Designing a minibinder for a bacterial transposase zinc-ribbon protein

Arginine is an awkward residue to bind. Its charged tip invites a carboxylate, its long stem offers nonpolar surface, and burying either means competing with water. This site, on a bacterial transposase zinc-ribbon domain-containing protein, scatters arginines among aromatic and aliphatic side chains, so a binder must balance charge pairing against packing.

The target sequence: MGAKAKFSEGWCYETLREARWPNGTICPYCGQGRVTTHTRFTNTPRHRYLCLDCRRTFSDLTGTPFARTNLPLSTWFFCLQLSGQGLRTSELARELRVKWDTLLYMQRRLTLPLNRPGLIRRLREAAQEIQSE

The starting binder, a helical protein of 83 residues: MTLQEFKQKLKEEGKLENFPILGGEDRDEAFELAIKEANGEELSEQEQDDLNDYKEILKIMDNIKKAKANGYIPESFEEFYNQ

All structures and binding outcomes here are computational estimates, and none has been measured. Each variant is built from, and compared with, the best design so far, called the incumbent. Mutations are always in the binder, and target residues are labelled as such.

Q: F19 rests against target D101, and D53 forms salt bridges with target R68 and R109. What do F19W and D53V do?

A: The variant is predicted to bind far worse, with no reliable placement on the target. Valine cannot pair with arginine and tryptophan needs extra room, so either could be responsible.

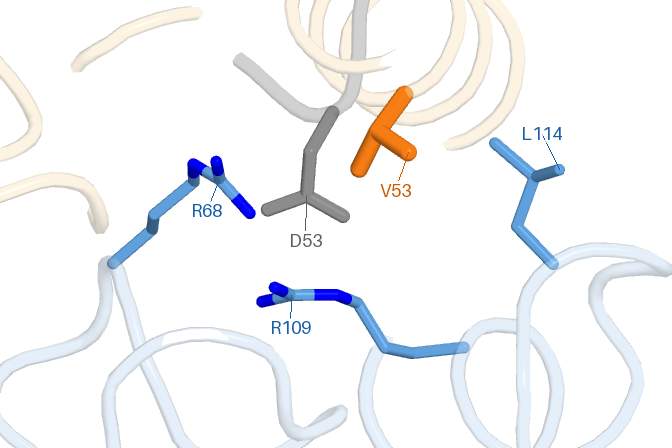
D53V beside target R68, R109 and L114, with the old side chain gray, the new one orange and target residues blue. Dashes in these pictures mark polar contacts in a single prediction; some don't hold up in repeat predictions, and the text doesn't count them.

Q: L22 lies against target R68, E25 pairs with target R48, and S76 hydrogen bonds to target T89 through a backbone contact. How do L22P, E25K and S76D fare?

A: The modelled interface deteriorates, and the binder's position becomes uncertain. Lysine may repel the arginine that glutamate attracted, while proline restricts the loop's shape.

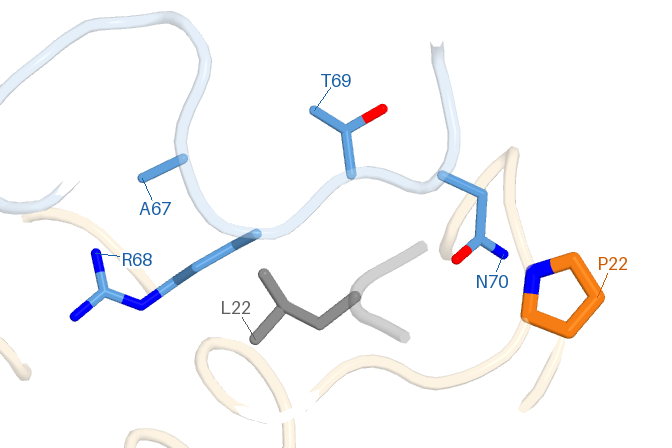
L22P, overlaid on the earlier pose, near target A67, R68, T69 and N70.

Q: Binder L22 and D50 meet target R68 by packing and charge pairing respectively, while G23 grazes target N70. What about L22D, G23S and D50Q?

A: Predicted binding is about the same, so the starting design stays. D22 makes little contact and S23 nothing lasting, but Q50 hydrogen bonds to target R68 and packs against target Y29. Binder I21 and D26 also settle against that arginine, perhaps offsetting the losses.

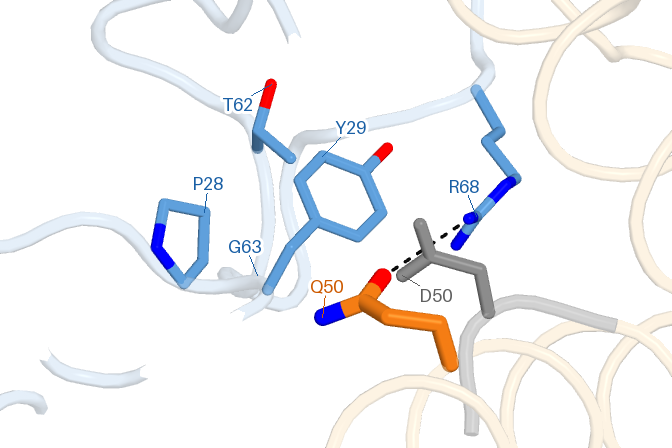
D50Q with target Y29, T62 and R68.

Q: E47 packs and pairs with target R56, K68 reaches target W100 and D101, and I73 leans on that same tryptophan. What follows from E47D, K68H and I73K?

A: This combination is computed to be favorable, and it becomes the incumbent. D47 keeps its salt bridge, H68 retains only the tryptophan contact, and K73 finds no regular partner. Contacts are lost, so they do not explain the gain.

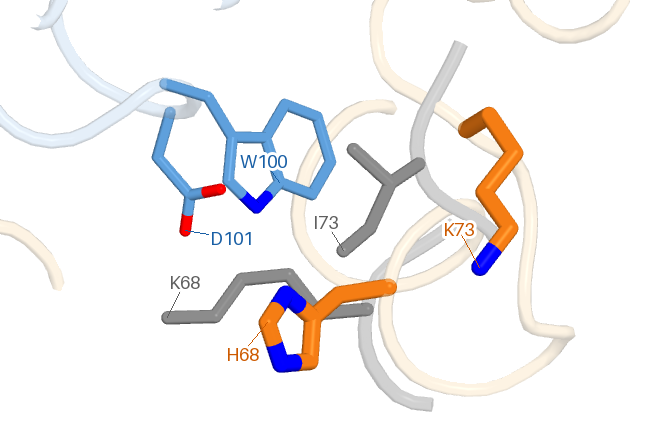
K68H and I73K near target W100 and D101.

Q: Binder I21, E56 and H68 now pack against target Y105, L112 and W100 respectively, and E29 pairs with target R48. What happens with I21V, E29Q, E56F and H68S?

A: The variant is much less likely to bind, by the model, which finds no convincing arrangement. Shortening two packing side chains while removing two negative charges may be too much beside this arginine-rich surface.

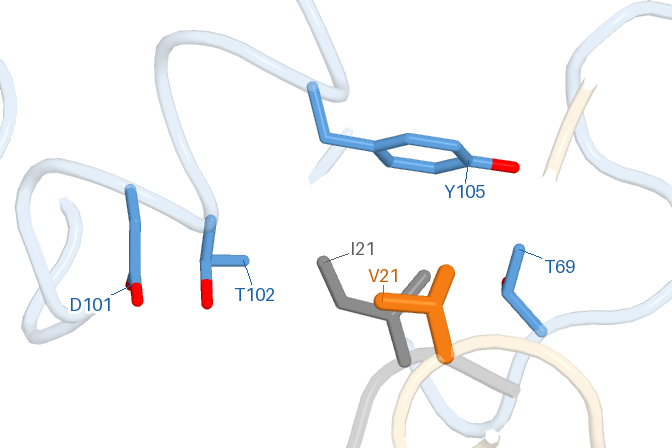
I21V near target T69, D101, T102 and Y105.

Q: I21 touches target Y105, D50 engages target Y29 and R68, I57 spans target R68, Y105 and R109, and H68 meets target W100. How does the set I21E, D50E, I57Y and H68K compare?

A: It is predicted to bind worse. E21 hydrogen bonds to target N70 and T102, and K68 pairs with target D101. However, E50 loses the tyrosine and Y57 keeps only target Y105, suggesting that the new polar contacts do not repay the lost packing.

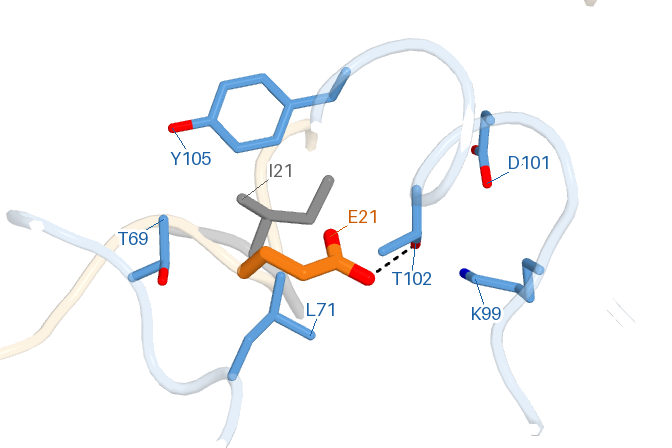
I21E among target T69, L71, T102 and Y105.

Q: D53 bridges target R68 and R109, while H68 sits on target W100. What is the effect of D53E with H68K?

A: The pair is computed to be unfavorable. K68 again reaches target D101, but E53 holds only target R109. Binder D50 also loses its salt bridge to target R68, and E29 its bridge to target R48. In this pose, the longer acid may unsettle the surrounding charge network.

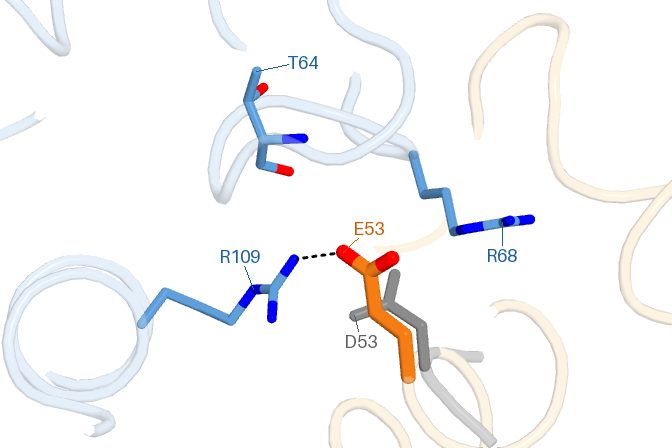
D53E with target T64, R68 and R109.

Q: L58 has no persistent target contact, and H68 still touches target W100. Where do L58A and H68K lead?

A: The modelled interface deteriorates. A58 remains uninvolved, K68 pairs with target D101 and binder Y54 reaches target R68, but binder D26 and E29 lose salt bridges to target R46 and R48. Trimming the leucine might alter how the binder's own helices pack.

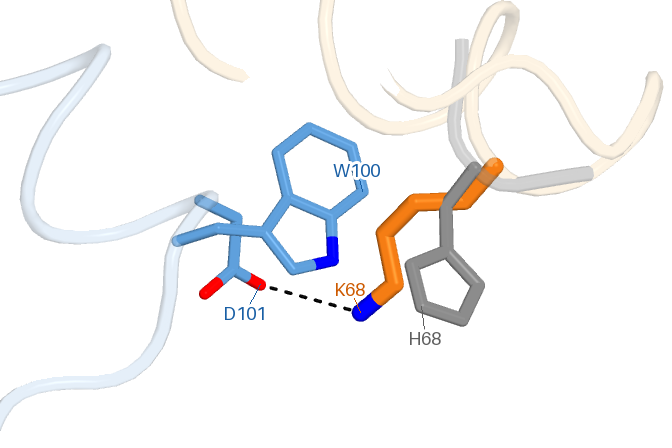
H68K beside target W100 and D101.

Q: P20 only brushes target N70, whereas I60 nestles against target Y105, R108 and R109. What do P20Y and I60D bring?

A: The variant is predicted to bind far better and takes over as incumbent. Y20 makes a backbone hydrogen bond with target N70, and D60 pairs with target R108. The binder also shifts: D26 and E29 leave target R46 and R48 for target R68, while E45 picks up target R56. Removing proline may free the backbone to adopt this fit, though the two mutations' effects are entangled.

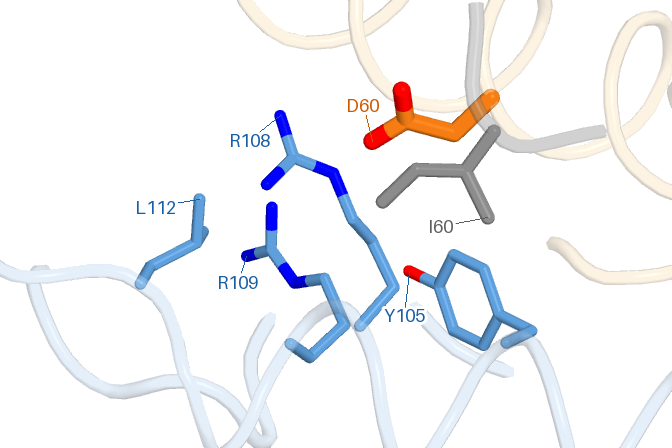
I60D with target Y105, R108, R109 and L112.

Q: K59 has no steady partner, D60 pairs with target R108, and H68 contacts target W100 and D101. What comes of K59S, D60I and H68K?

A: Predicted binding hardly changes, and the incumbent stays. S59 remains uninvolved, I60 packs on target Y105, R108 and R109, and K68 forms a salt bridge with target D101. The aspartate at 60 appears dispensable, pointing toward position 20 as the source of the preceding gain.

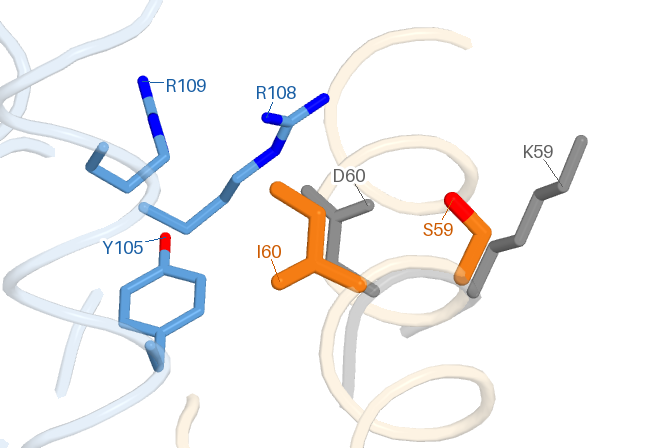
D60I and K59S, with target Y105, R108 and R109.

Q: I21 holds target N70 and Y105, L22 covers target R68, E45 pairs with target R56, and I64 packs against target D101, L104 and Y105. How do I21H, L22S, E45Y and I64K perform?

A: They are computed to be strongly unfavorable, leaving no dependable pose. Three aliphatic side chains turn polar and a salt-bridging acid disappears, plausibly weakening several parts of the interface together.

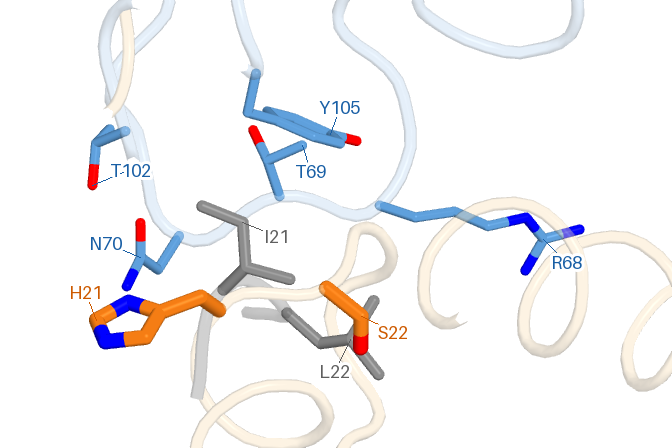
I21H and L22S, overlaid on the earlier pose, near target R68, N70 and Y105.

Q: With L22 against target R68 and E45 paired with target R56, what do L22H and E45D change?

A: The modelled interface deteriorates sharply. H22 hydrogen bonds to the backbone of target R68, but binder G23 and D26 lose their bonds to that residue. D45 scarcely reaches target R56, probably because aspartate is one carbon shorter.

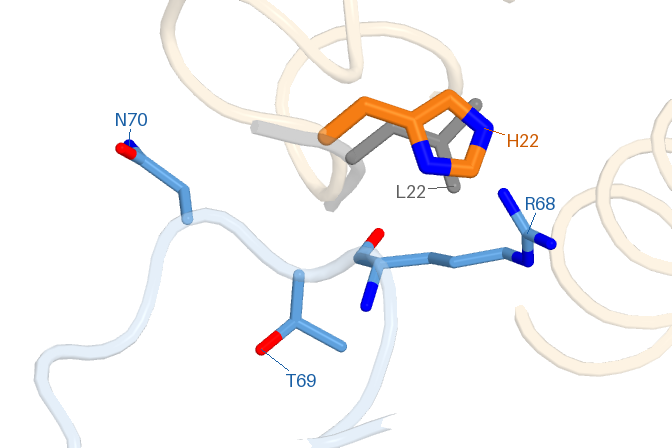
L22H beside target R68, T69 and N70.

Q: Y20 has a backbone hydrogen bond with target N70, and N63 has no lasting target contact. What results from Y20P and N63I?

A: The variant is far less likely to bind, by the model. P20 loses the hydrogen bond, I63 gains no partner, and the binder moves, breaking its D26 and E45 salt bridges to target R68 and R56. This again suggests proline suits position 20 poorly, although N63I could contribute.

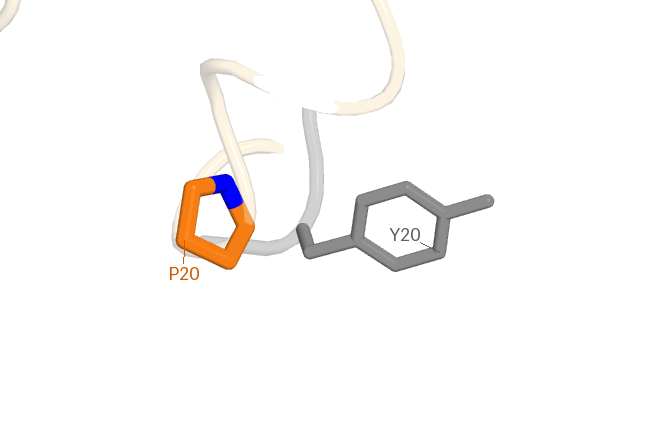
Y20P, with no target residue near enough to be drawn.

Q: E29 pairs with target R68, E75 bonds through its backbone to target T89, F77 sits among target C79, L92, L103 and Q107, and E78 skims that glutamine. What about E29P, E75W, F77V and E78L?

A: Predicted binding is far worse, and no trustworthy complex emerges. Proline may disrupt its helix as well as removing a salt bridge, and valine is probably too small for the phenylalanine's largely nonpolar pocket.

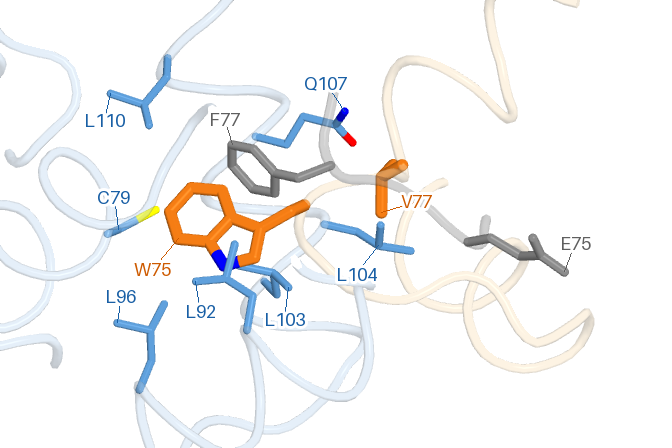
F77V and E75W, overlaid on the earlier pose, with target C79, L92, L103 and Q107.

Q: D26 and D53 pair with target R68, D60 pairs with target R108, and H68 touches target W100 and D101. How do D26E, D53E, D60I and H68K fare?

A: The modelled interface improves, making this the new incumbent. E26 only packs on target R68, while E53 keeps the salt bridge too. I60 covers target Y105 and R108, and K68 pairs with target D101. D53E and H68K were unfavorable together before the binder shifted, so their value seems to depend on their surroundings.

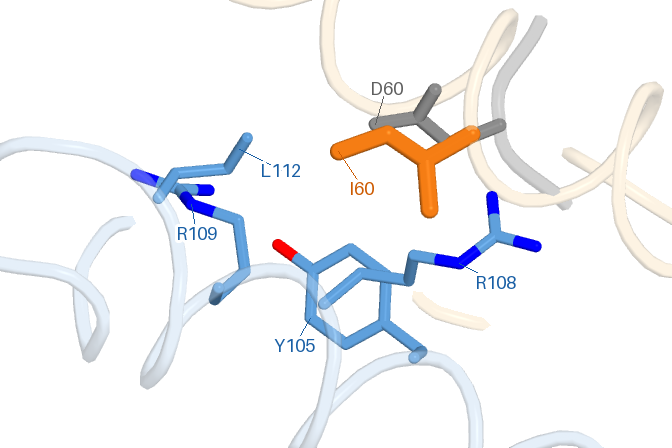
D60I against target Y105, R108, R109 and L112.

Q: L22 lies on target R68, E45 and Q46 meet target R56, Q46 also bonds to target T57, and I60 covers target Y105 and R108. What do L22F, E45D, Q46E and I60E do?

A: The variant is predicted to bind much worse. F22 still packs and E60 pairs with target R108, but D45 lets go and E46 makes only glancing contact. Losing the grip on the target's R56 strand is a likely cause.

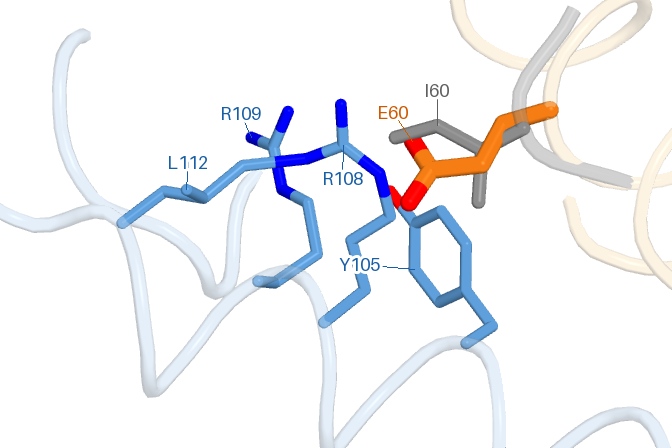
I60E near target Y105, R108, R109 and L112.

Q: E26 packs against target R68, and F80 against target T111. What follows from E26D and F80Q?

A: The computed outcome is essentially unchanged, so neither is kept. D26 regains its salt bridge while Q80 loses steady contact. The changes may cancel, or both may matter little.

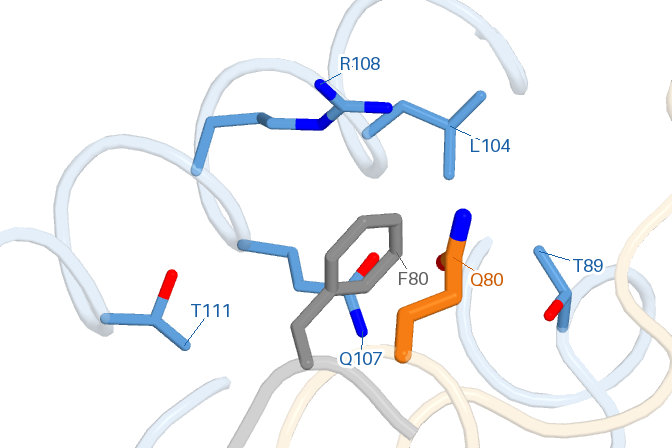
F80Q near target L104, Q107, R108 and T111.

Q: E26 touches target R68, Q46 holds target R56 and T57, K73 grazes target W100, and E75 bonds to target T89. How do E26Y, Q46Y, K73F and E75D compare?

A: By the model, this variant is less likely to bind. F73 packs on the tryptophan and D75 adds contacts with target R88 and S90. Y26 and Y46 still touch their arginines, but the target T57 bond disappears, and binder L22 and D50 stop packing on target R68. Those losses apparently outweigh the additions.

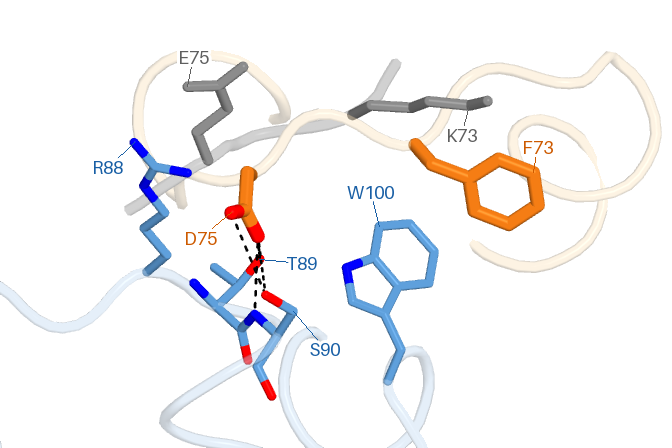
E75D and K73F with target R88, T89, S90 and W100.

Q: E26 and E29 engage target R68, Q46 holds target R56 and T57, and I64 rests on target D101, L104 and Y105. What happens with E26Q, E29W, Q46Y and I64Y?

A: The set is computed to be highly unfavorable, with no settled binding mode. It strips acids from around target R68 and adds bulky rings that may not fit.

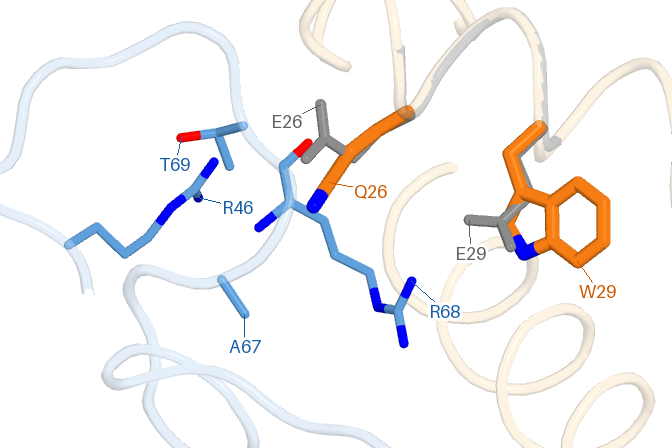
E26Q and E29W, overlaid on the earlier pose, near target R46, A67, R68 and T69.

The best design overall is the incumbent established by D26E, D53E, D60I and H68K. It differs from the start by P20Y, D26E, E47D, D53E and I73K, with I60 and K68 restored. It is predicted to bind far better than the start, with a confidently modelled interface.

Its sequence: MTLQEFKQKLKEEGKLENFYILGGEERDEAFELAIKEANGEELSEQDQDDLNEYKEILKIMDNIKKAKANGYKPESFEEFYNQ

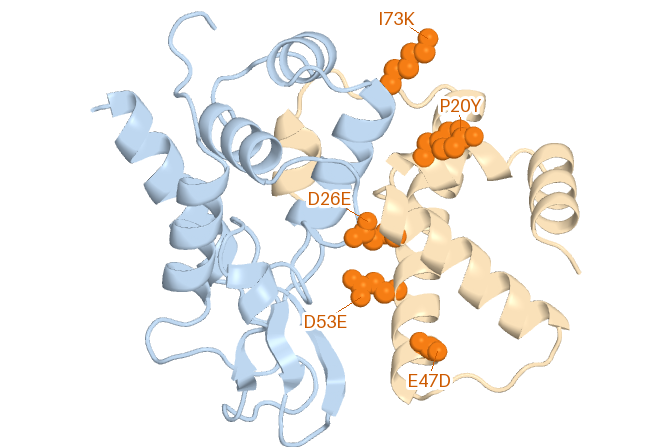
The final complex, with the target pale blue, the binder pale orange and side chains that differ from the start as orange spheres.

What does this target want? The predictions favor surrounding target R68 with both charge and packing: salt bridges from binder E29, D50 and E53, plus contact from L22, E26, Y54 and I57. The nearby binder backbone at positions 20, 21 and 23 hydrogen bonds to target N70 and R68, with tyrosine at 20 in the favored designs. Target R56 takes acids at binder positions 45 and 49, with glutamate's reach apparently useful at 45, while Q46 bonds to the neighboring backbone.

Elsewhere, the predictions favor nonpolar side chains. Binder I21, I57, M61 and I64 gather around target Y105, and F77 occupies the pocket beside target L92 and L103. The backbone of binder P74 and E75 holds target T89. Position 60 accepts isoleucine or aspartate, and position 68 lysine or histidine.

Because mutations came in groups, the cautions are inferences. The models argue against proline at binder position 20, shortening E45 or F77, removing the acid at 29 or 53, and putting charge or extra bulk at 64. They also disfavor adding contacts at the edges at the expense of the hold on target R68 and R56.